A binder for this site on the DUF1934 domain-containing protein from Brevibacillus faced a mixed chemical problem. The strands and loops there placed aliphatic and aromatic side chains beside glutamines and acidic residues. Covering nonpolar surface is generally favorable, but polar groups buried along with it need partners to replace the water they lose.

All structures and outcomes here were computed, and none was tested experimentally.

Target sequence: MQEVQLSLSIIQKAEGQTDKTDLQMSGKASLRNSSWFLHYKEEIEGAGEVSNIVRINPDSTQLLRQGSLQMKQIFEKGKGTDSLYSSPYGNMQMHTHTRTYKVTYQSEKPIHVFIAYQLWLSGQYVGEFEWDMKIAWD

Starting nanobody (VHH) sequence: QVQLVESGGGLVQAGGSLRLSCAASGSLSSISGMGWYRQAPGKQRDFLAVIYRSGSTDYADSVKGRFTISRDNAKNTAYLQMNSLKVEDTAVYYCAALDIRTPFPQYWGQGTQVTVSS

A model of the two together, with the target as the first chain:
Amino acid sequence: MQEVQLSLSIIQKAEGQTDKTDLQMSGKASLRNSSWFLHYKEEIEGAGEVSNIVRINPDSTQLLRQGSLQMKQIFEKGKGTDSLYSSPYGNMQMHTHTRTYKVTYQSEKPIHVFIAYQLWLSGQYVGEFEWDMKIAWD
Amino acid sequence: QVQLVESGGGLVQAGGSLRLSCAASGSLSSISGMGWYRQAPGKQRDFLAVIYRSGSTDYADSVKGRFTISRDNAKNTAYLQMNSLKVEDTAVYYCAALDIRTPFPQYWGQGTQVTVSS
């Protein structure tokens, strides 16, 4: 596995408001079966450590979060996807509609993953999100 | 870095009403929604209601039609209006805030006691 530096920006847009969260972390990357995998950990106040696995393909990305919760979110370019969110407090159905999906490669390695999507939880519209990951290879 | 403070709990007769408040402070740009949960002694913490930044709401079946969640964005405060209260609604009520990265509670208040007498 190769060391990487990750910059993640998450933008939420709802009701004419835009909110941005910026995160920086160290991670590890590997190539398996033609997919790039990113592994990184977050410490979330009140929830403890959460492990993230991101599987990157040209037209799709899967995000797996594990810890005090288990979540798999699937982003397929131009499509809606369904998945399950599991927590100690119950499960919720997730529906993700991916409006924009772009992966930029340099020397066959991903350096930028940009995803714009809409999210529904248990049939309730949450908002529009941008998930913007920049990958610095060492 | 998000703090939540509940208020409005207390003792109420069955059939009565209470309004709970949850004031949020700190790093609020990461909050995608606010919700209410409750925990009776010896039981798990149960979902009651949530209001998302979009304005969409959701409710547990056990409280639909009796409880209403709302918010005041200027005050960064969520409210739970509880009507037609029953003895089985007796619990500690917790405010929760959902992080933008995940659609589940990341931050919790310390709770406020609601006791419904017969």

Residues were numbered sequentially along each chain, without an antibody numbering scheme. Each trial made swaps in the reference, meaning the best binder so far, which at first was the starting nanobody.

## Trial 1: Y107D

The CDR3 swap Y107D left predicted binding about the same, and the reference was kept. Y107 had rested against target E45, whereas aspartate put a negative charge near that acid. The expected repulsion apparently cost little.

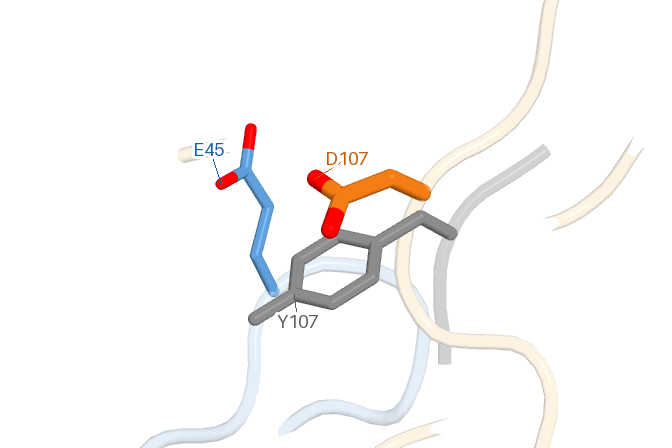
Y107D is shown beside target E45, with the old side chain gray, the new one orange and the target residue blue. Here and below, any dashes link polar atoms that lie close in one sampled model; some don't hold up in repeat predictions, and the text doesn't count them.

## Trial 2: S32N and G55R

Together, S32N in CDR1 and G55R in CDR2 made predicted binding far stronger, and both entered the reference. S32 had only grazed target Q12, but the longer asparagine hydrogen-bonded to it. At binder position 55, a backbone hydrogen bond to target E15 gave way to arginine packing and a salt bridge, while binder R71 lost its own bridge to E15. Binder S29 also gained contacts with target Q12 and D19. Better polar pairing probably helped, though neither swap was tested alone.

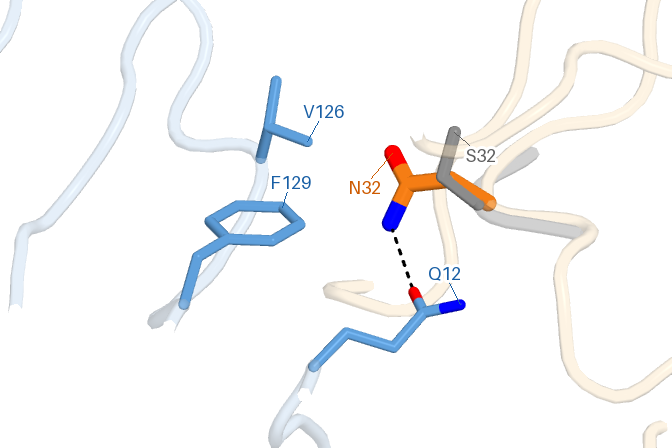
S32N is shown with target Q12, V126 and F129.

## Trial 3: N32W and Y107N

With N32W and Y107N, predicted affinity was lower, so both were dropped. Tryptophan reached the target's nonpolar L119, L121, V126 and F129 but gave up the hydrogen bond to Q12. Binder N107 scarcely met target E45. Since position 107 had tolerated aspartate, the lost hydrogen bond or the added bulk at 32 seemed the likelier cause.

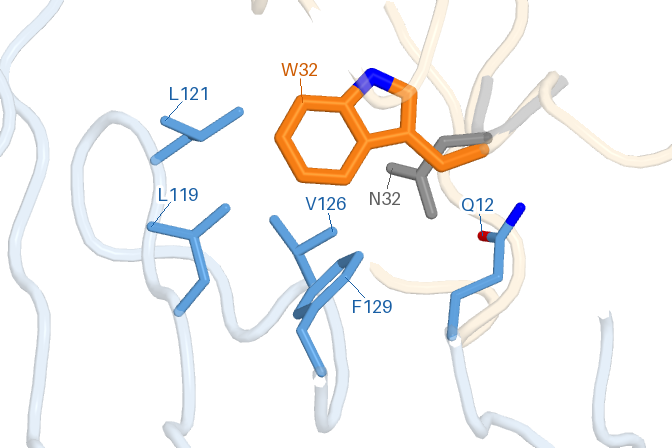
N32W is shown with target Q12, L119, L121, V126 and F129.

## Trial 4: P105L and Q106D

The CDR3 pair P105L and Q106D gave far weaker predicted binding and was discarded. In the reference, P105 lay against target Y89, while Q106 touched target I44 and hydrogen-bonded to the backbone of E45. The variant could not be placed reliably, so its contacts were unknown. Removing proline may have loosened the loop, and aspartate may have been repelled by target E45.

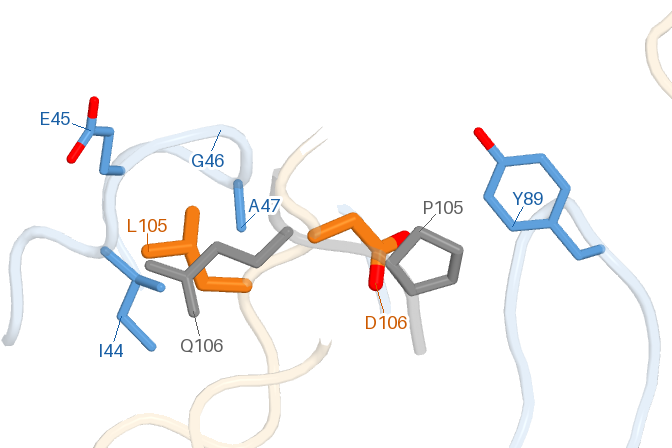
P105L and Q106D are overlaid on the earlier design's pose, near target I44, E45 and Y89.

## Trial 5: S54I and S56I

Introducing S54I and S56I into CDR2 lowered predicted affinity, and the reference stood. Both serines had hydrogen-bonded to the backbone of target Y125, which isoleucine side chains cannot do. The binder shifted, bringing I54 against target Q17, T18 and D19, and I56 against target A14 and E15. The small hydroxyl side chains had probably helped align CDR2 with the target strand.

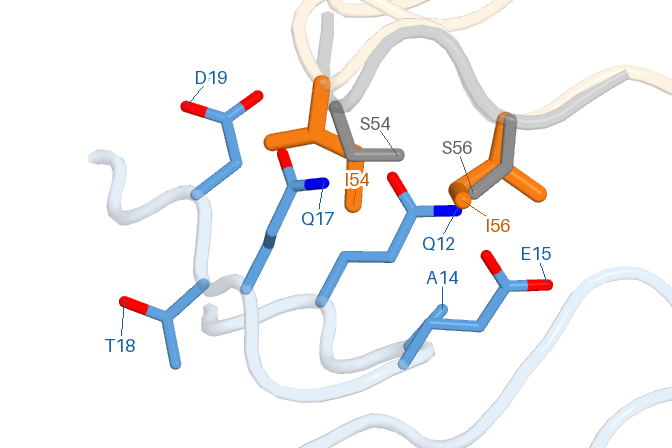
S54I and S56I are shown near target A14, E15, Q17, T18 and D19, with the old binder overlaid on the new pose.

## Trial 6: R53D and P105D

After R53D and P105D, predicted binding was much weaker, and neither swap was retained. R53 had formed a salt bridge with target D19, and P105 had contacted target Y89. No dependable arrangement of the complex emerged. Reversing the charge opposite an acid was one plausible cause, and replacing a rigid, nonpolar proline with a carboxylate was another.

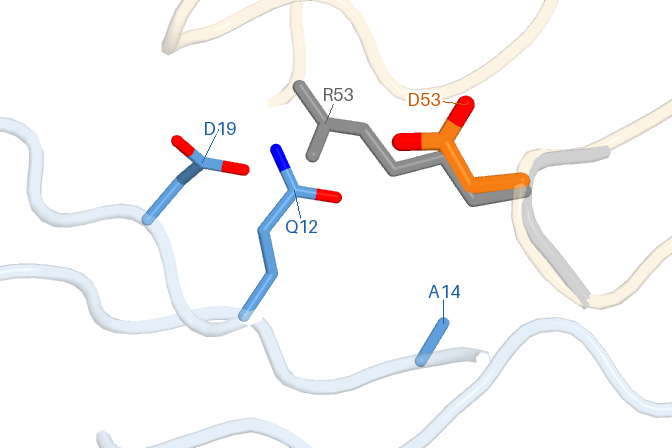
R53D is overlaid on the earlier design's pose, beside target Q12, A14 and D19.

## Trial 7: S54M and P105I

Combining S54M with P105I sharply lowered predicted affinity, leaving the reference unchanged. Methionine lacked the hydroxyl that S54 had offered the backbone of target Y125, and isoleucine lacked the proline ring that had met target Y89. The variant's placement was too uncertain to interpret. Every design replacing P105 shared this problem, suggesting a role in loop shape, although each also carried another swap.

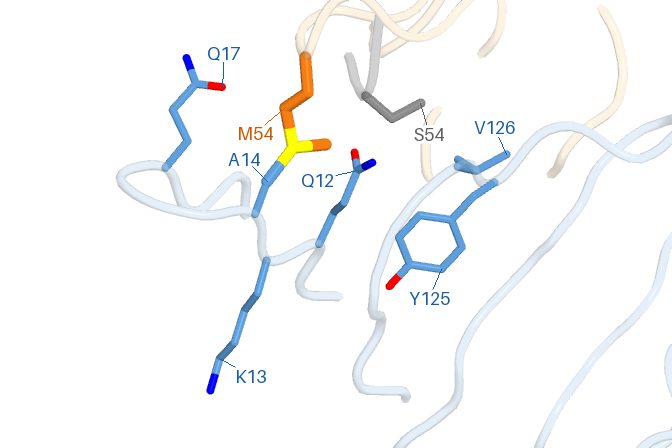
S54M is shown with target A14, Q17, Y125 and V126.

## Trial 8: Y52F

The CDR2 swap Y52F weakened predicted binding and was set aside. Without its hydroxyl, the ring still lay against target L121 and V126, so its own contacts did not explain the result. The effect may have been indirect, since binder S54 lost packing against target Y125 and V126, as did binder S29 against target D19.

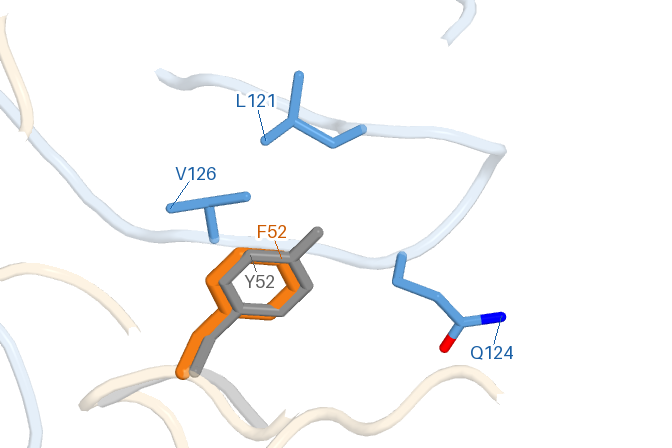
Y52F is shown with target L121, Q124 and V126.

## Trial 9: R101Y

On its own, R101Y in CDR3 gave much lower predicted affinity and was rejected. Arginine had stretched along target I10, L23 and I44 and formed a salt bridge with E42. Tyrosine touched target I10 and hydrogen-bonded to R65, but offered E42 no positive charge. Binder S29 and N32 also lost their hydrogen bonds to target Q12. Arginine's long chain and charged tip probably suited this mixed surface better.

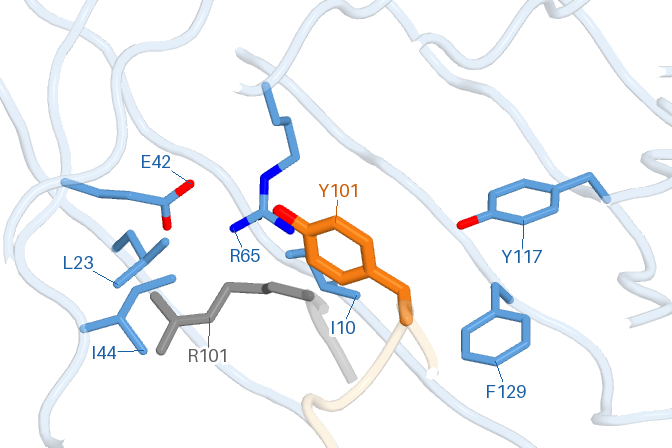
R101Y is shown with target I10, L23, E42, I44 and R65.

## Trial 10: P103F

With P103F in CDR3, predicted binding became far stronger, and this variant became the reference. Proline had contacted target Y85 and L121, whereas phenylalanine spread across target L119, L121, V126 and F129. The neighboring binder residue T102 gained a backbone hydrogen bond to target Y85. Fuller burial of the hydrophobic patch was the likely benefit. Binder W32 had reached the same patch in trial 3, but F103 did so without sacrificing the bond to target Q12.

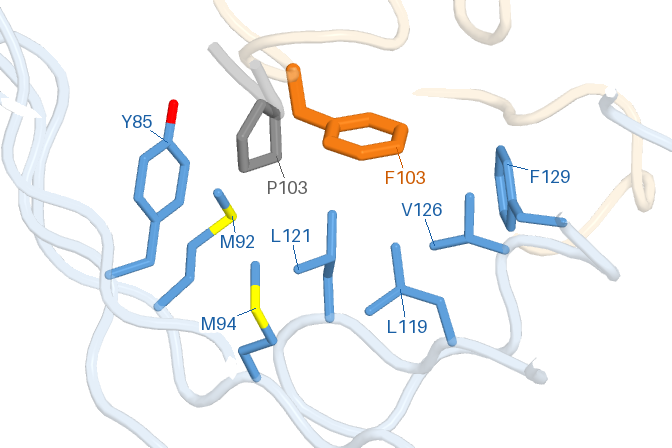
P103F is shown with target Y85, L119, L121, V126 and F129.

## Trial 11: I100F and Y107D

Pairing I100F with Y107D raised predicted affinity, and both were carried forward. Like isoleucine, F100 touched target I10 and Q12, but it met T21 in place of F129. Binder D107 again sat near the like charge of target E45. Elsewhere, binder R45, D99 and T102 gained packing against target Y89, I44 and M71, respectively. The neutral result of trial 1 suggested that the broader side chain at 100 mattered more, but I100F was never tested alone.

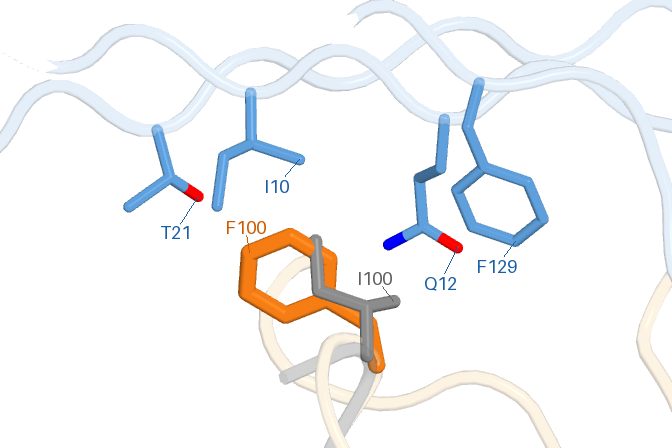
I100F is shown with target I10, Q12, T21 and F129.

## Trial 12: I31H and N32I

The CDR1 swaps I31H and N32I produced weaker predicted binding and were not kept. Binder position 31 only brushed target Q12, before and after. I32 traded the hydrogen bond to target Q12 for contact with V126 and F129. As with tryptophan, nonpolar packing from position 32 seemed a poor substitute, though histidine could also have contributed.

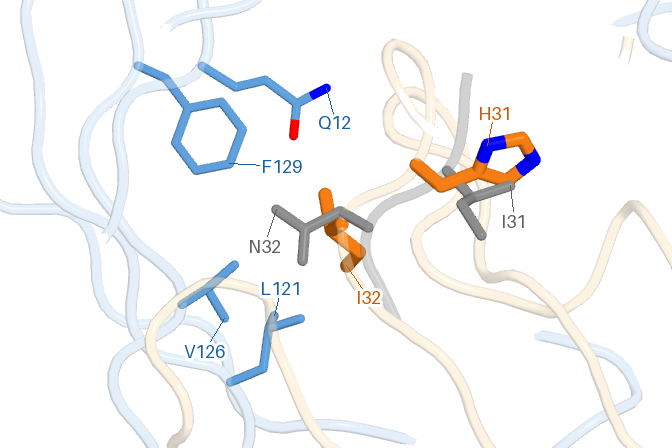
I31H and N32I are shown with target Q12, L121, V126 and F129.

## Trial 13: S56G and Q106D

When S56G accompanied Q106D, predicted affinity fell steeply, and the reference remained. S56 had touched target Q124 and hydrogen-bonded to the backbone of Y125, while glycine hardly reached either. Binder D106 kept the contact with target E45 but added a negative charge there. A lost CDR2 anchor, charge repulsion or both could have been responsible.

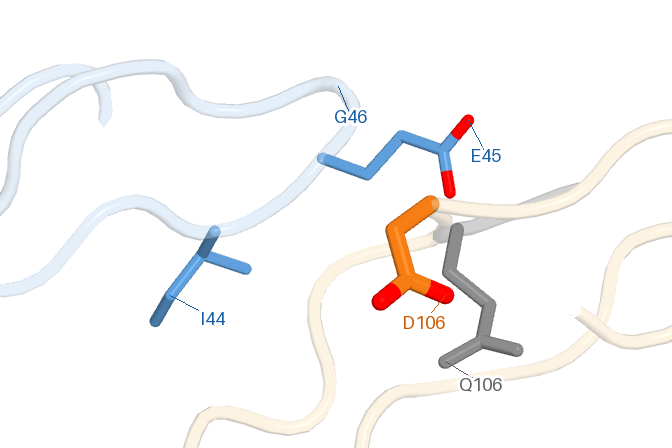
Q106D is shown with target I44, E45 and G46.

## Trial 14: T102A

T102A made predicted binding weaker, so threonine stayed. Alanine preserved the backbone hydrogen bond to target Y85 but lost threonine's packing against target L69 and M71. The larger side chain apparently filled useful space between CDR3 and those nonpolar residues.

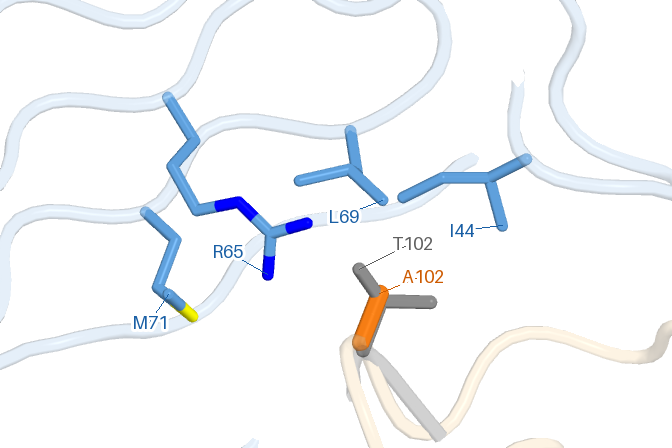
T102A is shown with target I44, R65, L69 and M71.

## Trial 15: D99S and R101Y

D99S with R101Y yielded lower predicted affinity, and neither was adopted. D99 had leaned on target I44, whereas serine found no consistent partner. Y101 touched target I10 and T21 and replaced the salt bridge to E42 with a hydrogen bond. Alongside trial 9, this suggested that positive charge at 101 mattered, although the share due to D99S was unresolved.

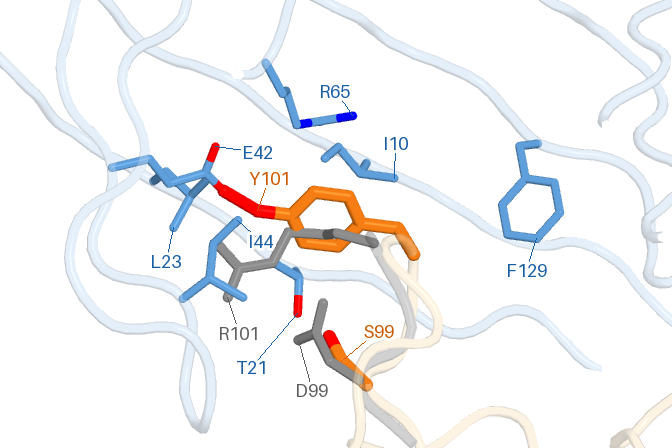
D99S and R101Y are shown with target I10, T21, E42 and I44.

## The resulting design

The best design overall came from trial 11. It carried S32N, G55R, I100F, P103F and Y107D, and its predicted binding was far stronger than that of the starting nanobody, with a confidently modelled interface.

Final sequence: QVQLVESGGGLVQAGGSLRLSCAASGSLSSINGMGWYRQAPGKQRDFLAVIYRSRSTDYADSVKGRFTISRDNAKNTAYLQMNSLKVEDTAVYYCAALDFRTFFPQDWGQGTQVTVSS

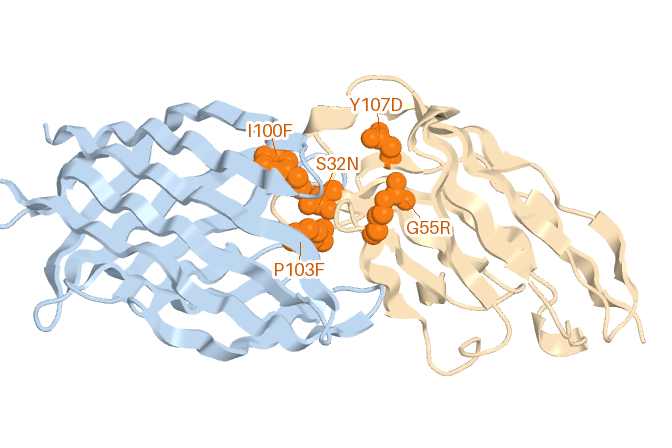
The whole final complex is shown with the target pale blue, the binder pale orange and side chains that differ from the start as orange spheres.

In the binder's CDR3, the predictions favored phenylalanine at 103 over the target's hydrophobic patch, arginine at 101 opposite target E42, and threonine over alanine at 102. Single swaps supported these choices, as well as tyrosine at 52 in CDR2. Paired swaps pointed more tentatively to phenylalanine at 100, proline at 105, asparagine at 32 for target Q12, serines at 54 and 56 for the backbone of target Y125, and arginines at 53 and 55 facing target D19 and E15.

The predictions disfavored designs that exchanged those polar partners for hydrophobic bulk or carried aspartate at binder positions 53, 105 or 106, although 107 tolerated it. Overall, they favored covering the target's nonpolar surface from CDR3 while preserving the surrounding hydrogen bonds and salt bridges.